# Varying a nanobody against a PadR-domain protein

The target was a transcription regulator PadR N-terminal domain-containing protein from Gemmatimonadota.

Target sequence: MSPVRLTHATALILQALASGSRHGFQIMDVTGLASGTVYPVLRRLEREKAVASEWEDEDAAHEAGRRRRRIYGLTPSGQLLAEQARQRLAATQRVLAGGALGSMGPNGGRGG

Starting nanobody, numbered sequentially along the chain: EVQLVESGGGLVQAGGSLRLSCVASGISIRDNWMAWYRQPPGNERDWVATILVRTKFYADSVKGRFTVSRDNAKNTLYLQMNSLEPEDTATYYCWDQNSQIWGQGTLVTVSS

This is the structural model for those sequences.
Amino acid sequence: MSPVRLTHATALILQALASGSRHGFQIMDVTGLASGTVYPVLRRLEREKAVASEWEDEDAAHEAGRRRRRIYGLTPSGQLLAEQARQRLAATQRVLAGGALGSMGPNGGRGG
Amino acid sequence: EVQLVESGGGLVQAGGSLRLSCVASGISIRDNWMAWYRQPPGNERDWVATILVRTKFYADSVKGRFTVSRDNAKNTLYLQMNSLEPEDTATYYCWDQNSQIWGQGTLVTVSS
């Protein structure tokens, strides 16, 4: 069994879902990823049972004056995967922050 | 202001039943992905059940005994708990994925 591969795009999409995004458009907006990246990742995560999707209720769409939208969200196993993704993103951020000396230099002793 | 308020907890003998309610205010819960969690005394919070638009997921420990449901007219999420066991003793919380809001919890105690 191969481990789930947490590419950077996959990790961002998992974080968008964990933070309450429910539609492909919301996920694109929050992550900055294009539809050509977002939807294939959502399909893969759905095959892997980390994501589920359903059409919204017809009455809800009708009351809002629009067509039904596909609603995405994390399954219980997907919530565990999202936590792993959060940890990986946090670790990457620590490495990049530690290496960011060239742009501004250290100013930690400025006071006030 | 978004609030989730659980009720319906109490003391019940093993083999008994309870129905928990989670009333939402400040948001509509129609089509929201919502879940029940529980925290046994001295333990971490455990997942119990999730309801998507229509699809339901259950933890193995409660499958066949618990049923999650939603009443859109009352803006209320329910957890019907049957065949209760002492191991079901916990504070039960509802959670809304879309808003990321938790309720304050309702205590269920199952006596042997």

All structures and effects on binding described here were predicted by computer, and none was measured in a laboratory.

## W33I/N98D

W33I/N98D likely made a poorer binder than the starting design. In CDR1, the binder's Trp33 had rested on the target's strands at Ala52 and Ile71 through Leu74, while Asn98 in CDR3 had hydrogen-bonded to target Arg22. The variant could not be placed reliably on the target. Isoleucine may have covered too little of the strand surface, but the two changes could not be separated.

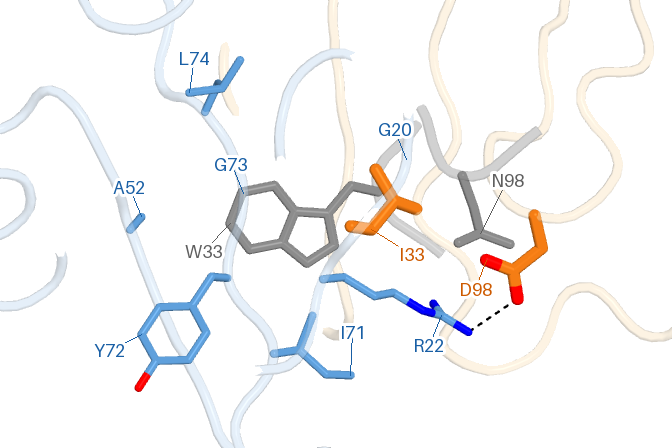
W33I/N98D near target Arg22, Ala52 and Ile71 through Leu74, with old side chains in gray, new ones in orange and target residues in blue. Each close-up shows one of several predicted models, with close polar atoms joined by dashes; some don't hold up in repeat predictions, and the text doesn't count them.

## D31L

Against this target, D31L was predicted to be strongly unfavorable, and no trustworthy complex emerged. The binder's Asp31, in CDR1, had lain against target Glu56 and Asp57 and hydrogen-bonded to the Asp57 backbone. Leucine's side chain cannot make that bond, which suggested that this loop needs a polar partner.

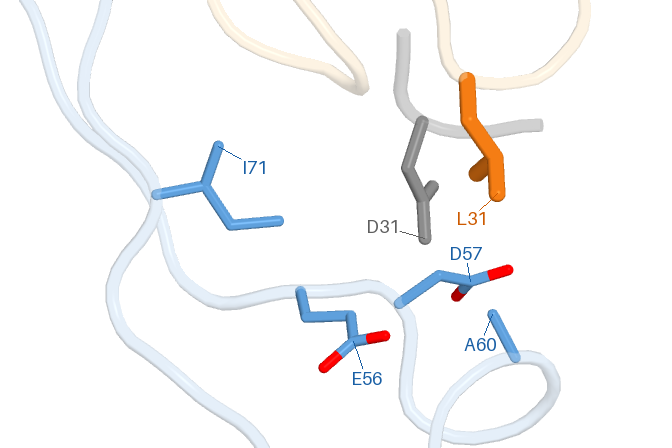
D31L beside target Glu56, Asp57, Ala60 and Ile71.

## D31K/W33R/R54Q

For D31K/W33R/R54Q, the computed verdict was also strongly unfavorable, with the binding position left uncertain. Lysine replaced the binder's short Asp31, and arginine brought charge to the largely nonpolar patch under Trp33. Glutamine replaced Arg54 in CDR2, which had bonded to target Glu54 and the Trp55 backbone. Any of these could have contributed.

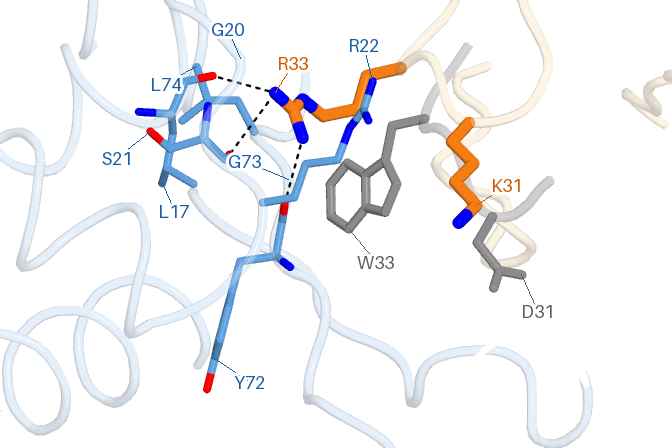
W33R and D31K with target Leu17, Arg22 and Tyr72 through Leu74.

## W33F

The W33F variant's affinity was estimated to be higher than that of the starting design. The binder's Phe33 still covered target Ala52, Ile71, Tyr72 and Gly73, but no longer reached Leu74. Binder Gln97 moved its hydrogen bond from the backbone of target Leu17 to that of Leu74, and binder Trp95 settled against target Gln79. The smaller ring may have given CDR3 room to approach. This variant became the working design.

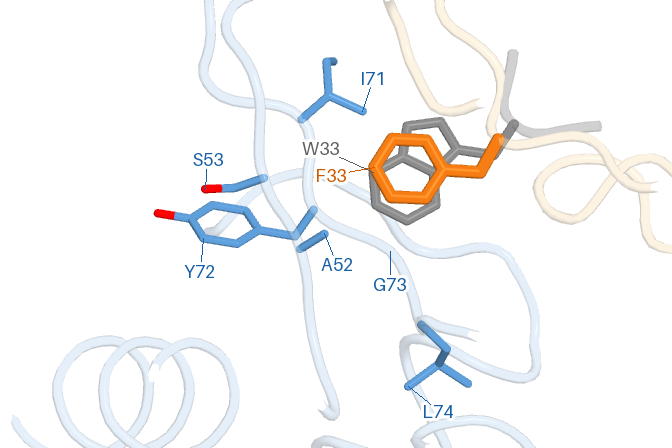
W33F against target Ala52 and Ile71 through Leu74.

## D31N

With D31N, predicted binding came out about equal to the working design. The binder's Asp31 had sat close to the like charges of target Glu56 and Asp57. Asparagine removed that charge, kept the bond to the Asp57 backbone and touched target Ile71. The preserved bond may explain why it was tolerated where leucine was not. The change was not kept.

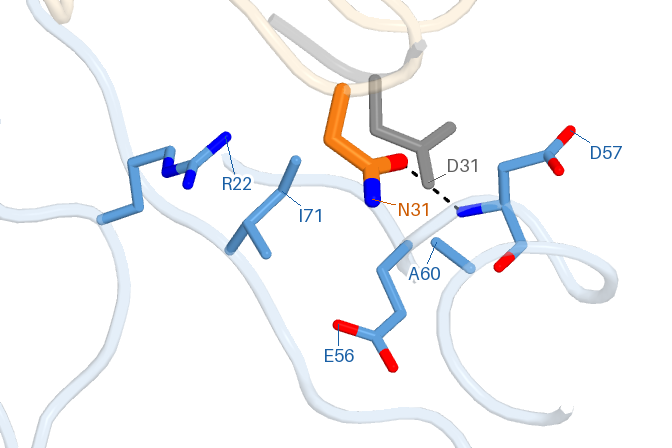
D31N near target Glu56, Asp57 and Ile71.

## D31N/R54Y/N98Y

D31N/R54Y/N98Y likely gave a better binder than the working design. The binder's Asn31 behaved as before. Its Tyr54 kept the backbone bond to target Glu54 and traded arginine's bond to Trp55 for one to Asp57, which also gained a salt bridge from binder Arg30.

Where binder Asn98 had only touched target Arg22, Tyr98 spread across Gly20, Ser21, Arg22 and Ile71 and bonded to the Tyr72 backbone. Since D31N alone had been neutral, one or both tyrosines probably supplied the gain. All three changes were carried forward.

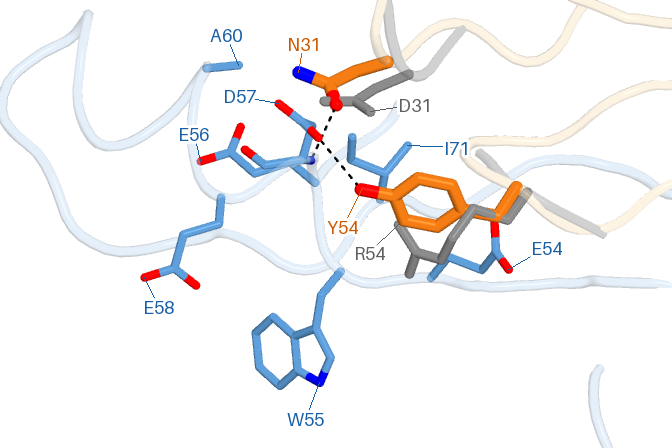
D31N and R54Y along target Glu54 through Glu58.

## R30P/N31D/Y98E

The modelled effect of R30P/N31D/Y98E was highly unfavorable. Proline gave up the salt bridges from binder Arg30 to target Asp57 and Glu63, and Asp31 put a negative charge back beside target Glu56. The binder's Glu98 did form a salt bridge with target Arg22, but lacked tyrosine's broad contact and its bond to Tyr72. The new charge pair apparently could not offset these losses.

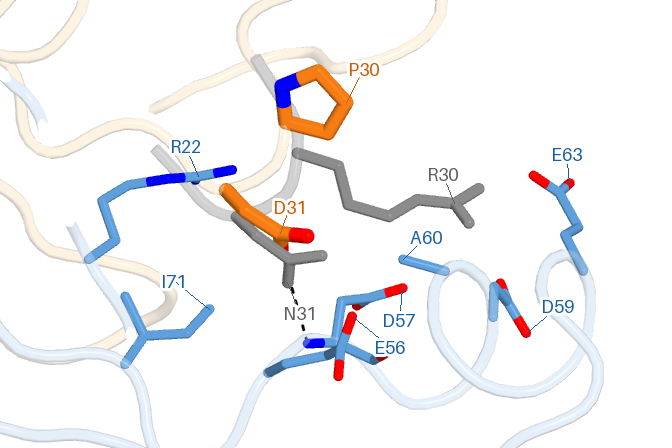
N31D and R30P near target Glu56, Asp57, Ala60 and Glu63.

## N31D/V53I

Looking at N31D/V53I, the predicted verdict was unfavorable. The binder's Asp31 again faced target Glu56. In CDR2, Ile53 kept valine's backbone bond to target Glu54 but leaned on Ile71 instead of Glu56, while binder Tyr98 slipped off target Gly20 and Ser21. Aspartate and asparagine had been comparable earlier, so the bulkier isoleucine was a plausible, though unproven, cause.

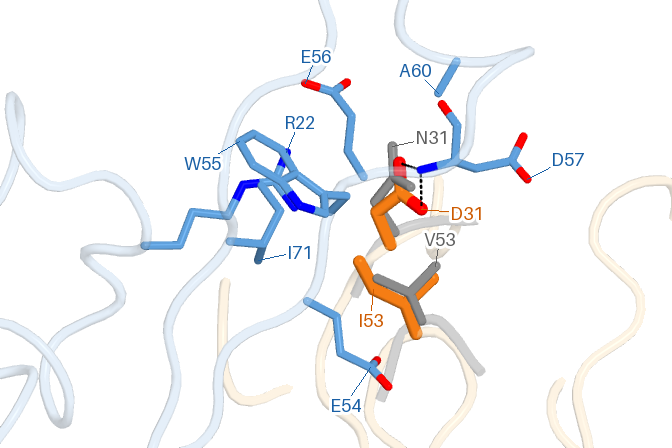
N31D and V53I with target Glu54, Glu56, Asp57 and Ile71.

## N31Y/F33M

The N31Y/F33M variant's affinity was estimated to be far below that of the working design. The binder's Tyr31 lost the bond to the target's Asp57 backbone and touched only Ala60. Its Met33 reached only target Leu74, leaving the patch that phenylalanine had covered, and Tyr98 lost target Ser21 and Ile71. CDR1 seemed to have been displaced from its site.

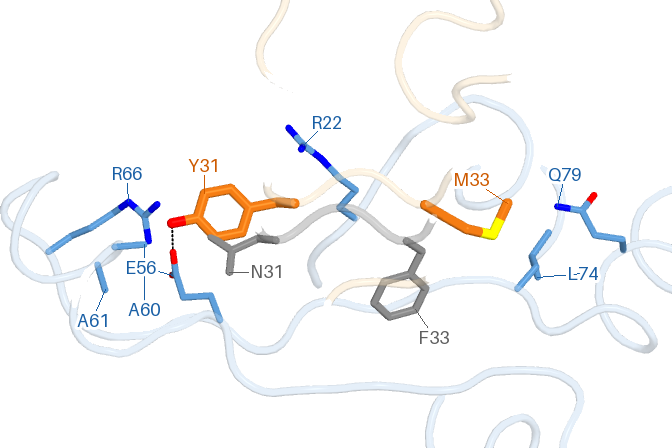
N31Y/F33M near target Glu56, Ala60 and Leu74.

## R30V/V53R

With R30V/V53R, modelled binding came out weaker than for the working design. The binder's Val30 made no lasting contact, forfeiting the salt bridges to target Asp57 and Glu63. Its Arg53 formed a new bridge to Asp57 and bonded to the target's Trp55 backbone. However, binder Tyr54 lost its bond to Asp57, and Tyr98 left target Gly20 and Ser21. Moving the positive charge seemed to cost more than it returned.

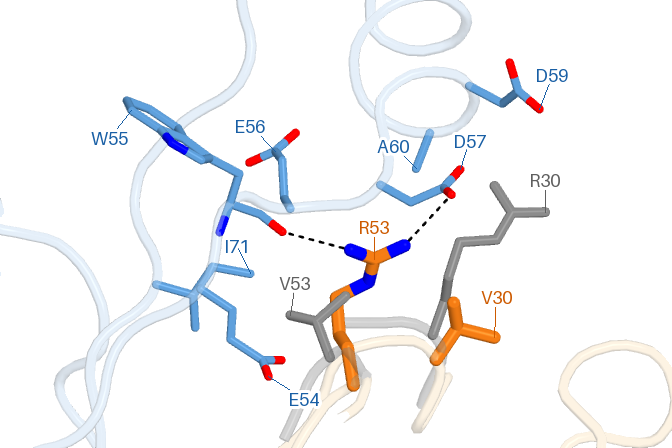
V53R and R30V around target Glu54 through Asp57 and Ala60.

## V53I/Y54R/Y98N

V53I/Y54R/Y98N likely produced a much poorer binder than the working design. The binder's Ile53 shifted from target Glu56 toward Asp57. Its Arg54 gained a salt bridge to target Glu54 but lacked tyrosine's bond to Asp57, and Asn98 reached only target Arg22. This fit the idea that the tyrosines mattered, although V53I may have shared in the loss.

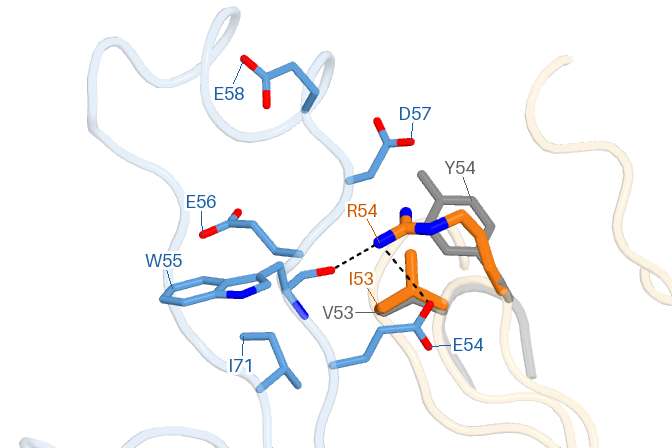
V53I and Y54R beside target Glu54 through Asp57.

## N31W/F33W/Y98D

N31W/F33W/Y98D was computed to be very unfavorable and yielded no dependable complex. The changes put a bulky ring in place of the binder's small Asn31, undid the helpful W33F, and removed the Tyr98 ring from the target's Gly20 to Arg22 loop. Their individual costs remained unknown.

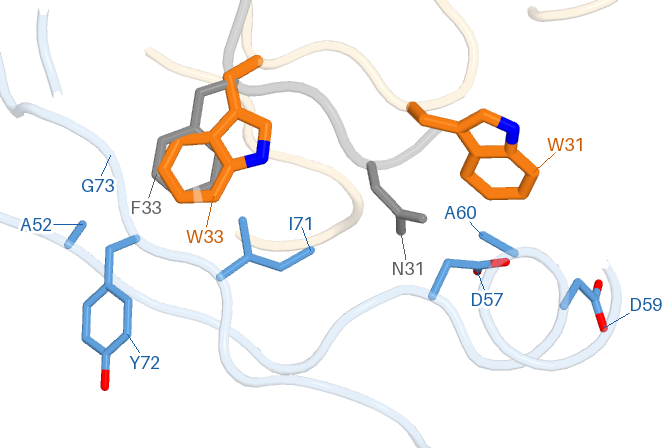
F33W and N31W near target Ala52, Asp57 and Ile71 through Gly73.

## N32I

For N32I, the predicted verdict was unfavorable. The binder's Asn32, in CDR1, had hydrogen-bonded to target Arg22, whereas isoleucine only grazed it. Binder Tyr98 also lost touch with target Ile71. The arginine's charged tip probably needed a hydrogen-bond acceptor, which a hydrocarbon side chain could not provide.

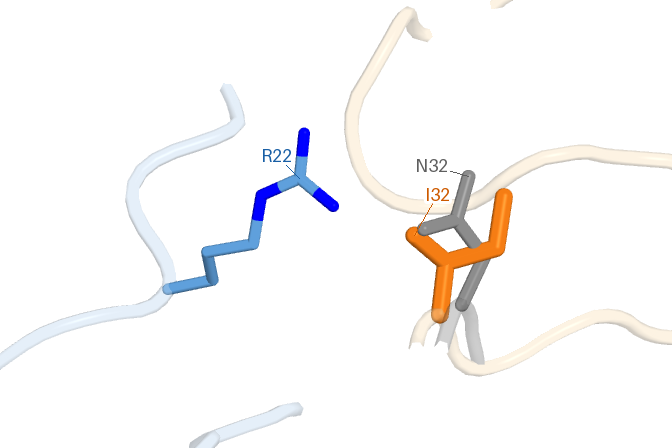
N32I next to target Arg22.

## T55S/F57L

The T55S/F57L variant's affinity was estimated to exceed that of the working design. In CDR2, Ser55 kept threonine's backbone and side-chain bonds to target Glu54. The binder's Leu57 brushed target Pro76, where phenylalanine had made no consistent contact, and Tyr98 lost target Ile71. These small shifts did not explain the gain. Both changes entered the working design.

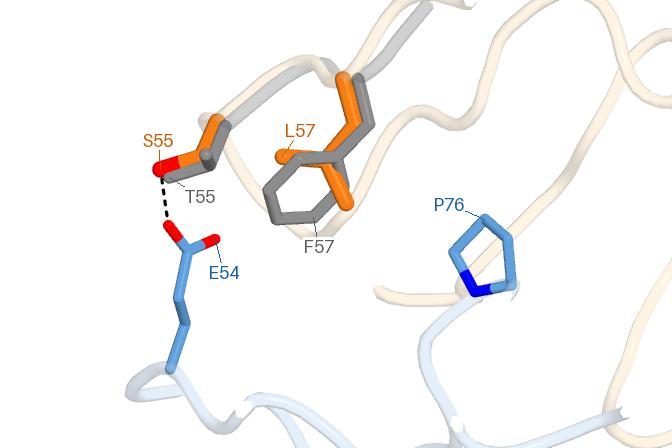
T55S/F57L with target Glu54 and Pro76.

## N31Y/N32F/F33Y

With N31Y/N32F/F33Y, predicted binding came out far weaker than for the working design, and no reliable placement was found. The binder lost the amides that had bonded to target Asp57 and Arg22, and gained a hydroxyl on the ring covering the strands. Three adjacent aromatics may also have crowded CDR1.

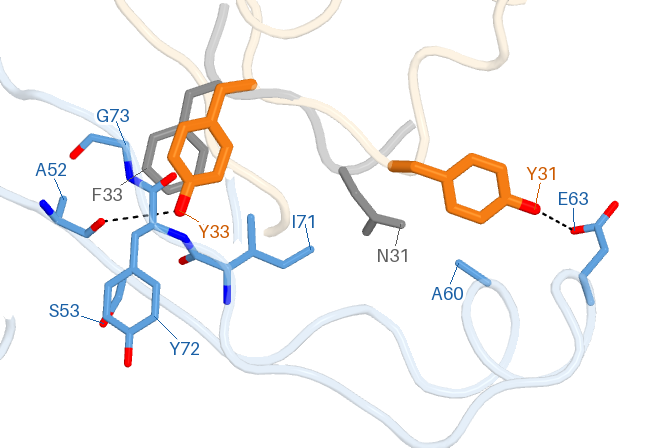
F33Y and N31Y near target Ala52, Ala60 and Ile71 through Gly73.

## T50R/Y54F

T50R/Y54F likely made a far poorer binder than the working design. The binder's Thr50, in CDR2, had only skimmed target Pro76, while arginine reached in to bond with the Leu74 backbone. Binder Phe54 still touched target Asp57 but had no hydroxyl to bond with it. The missing hydroxyl, the large new charged residue or both could have been responsible.

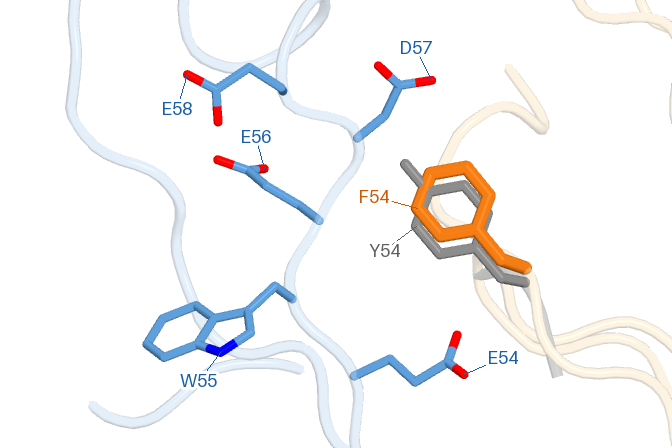
Y54F beside target Glu54 through Glu58.

## Q100K

Q100K was predicted to have essentially no effect. The binder's Gln100, in CDR3, had bonded to the backbone of target Ala18, whereas lysine only lightly touched Ala18 and Ser19. That bond apparently contributed little. The working design kept its glutamine.

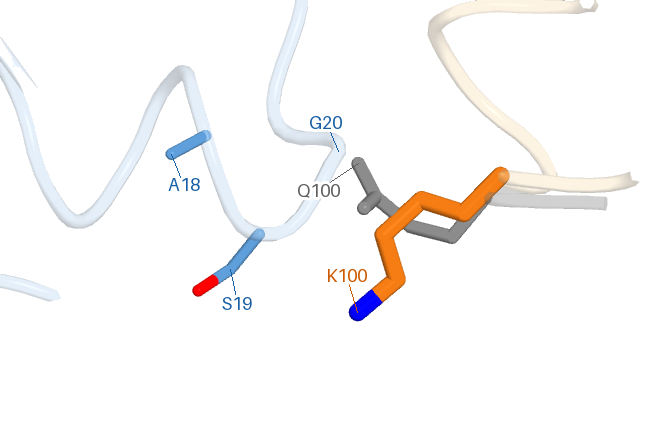
Q100K near target Ala18, Ser19 and Gly20.

## The final design and the target's preferences

The best design carried D31N/W33F/R54Y/T55S/F57L/N98Y. It was predicted to bind far better than the starting nanobody, with a confidently modelled interface.

Final sequence: EVQLVESGGGLVQAGGSLRLSCVASGISIRNNFMAWYRQPPGNERDWVATILVYSKLYADSVKGRFTVSRDNAKNTLYLQMNSLEPEDTATYYCWDQYSQIWGQGTLVTVSS

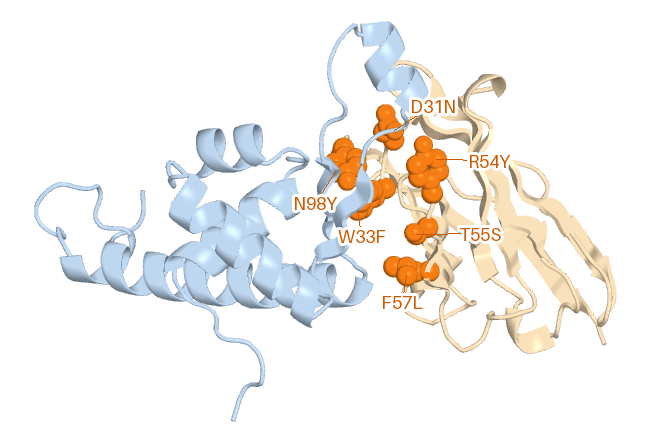
The final complex, with the target in pale blue, the binder in pale orange and the side chains that differ from the start as orange spheres.

The predictions favored a compact aromatic at binder position 33, with phenylalanine covering target Ala52 and Ile71 through Gly73 and outperforming tryptophan. Around it, they favored small polar side chains: asparagine or aspartate at 31 for the target's Asp57 backbone, and asparagine at 32 for target Arg22.

Support for the remaining positions came from combined changes and was less certain. The best design held target Glu54 through the backbone of binder residues 53 to 55 and a small hydroxyl side chain at 55. It met the target's acidic Asp57 and Glu63 with Arg30, bonded Tyr54 to Asp57, and laid Tyr98 across the target's Gly20 to Arg22 loop.

The predictions argued against nonpolar or bulky residues at binder positions 31 and 32 and nonaromatic ones at 33. Variants that enlarged Val53, removed Arg30 or replaced either new tyrosine also fared worse, even when they gained a salt bridge. Overall, the models favored a close-fitting ring on the target's strands, flanked by well-placed hydrogen bonds.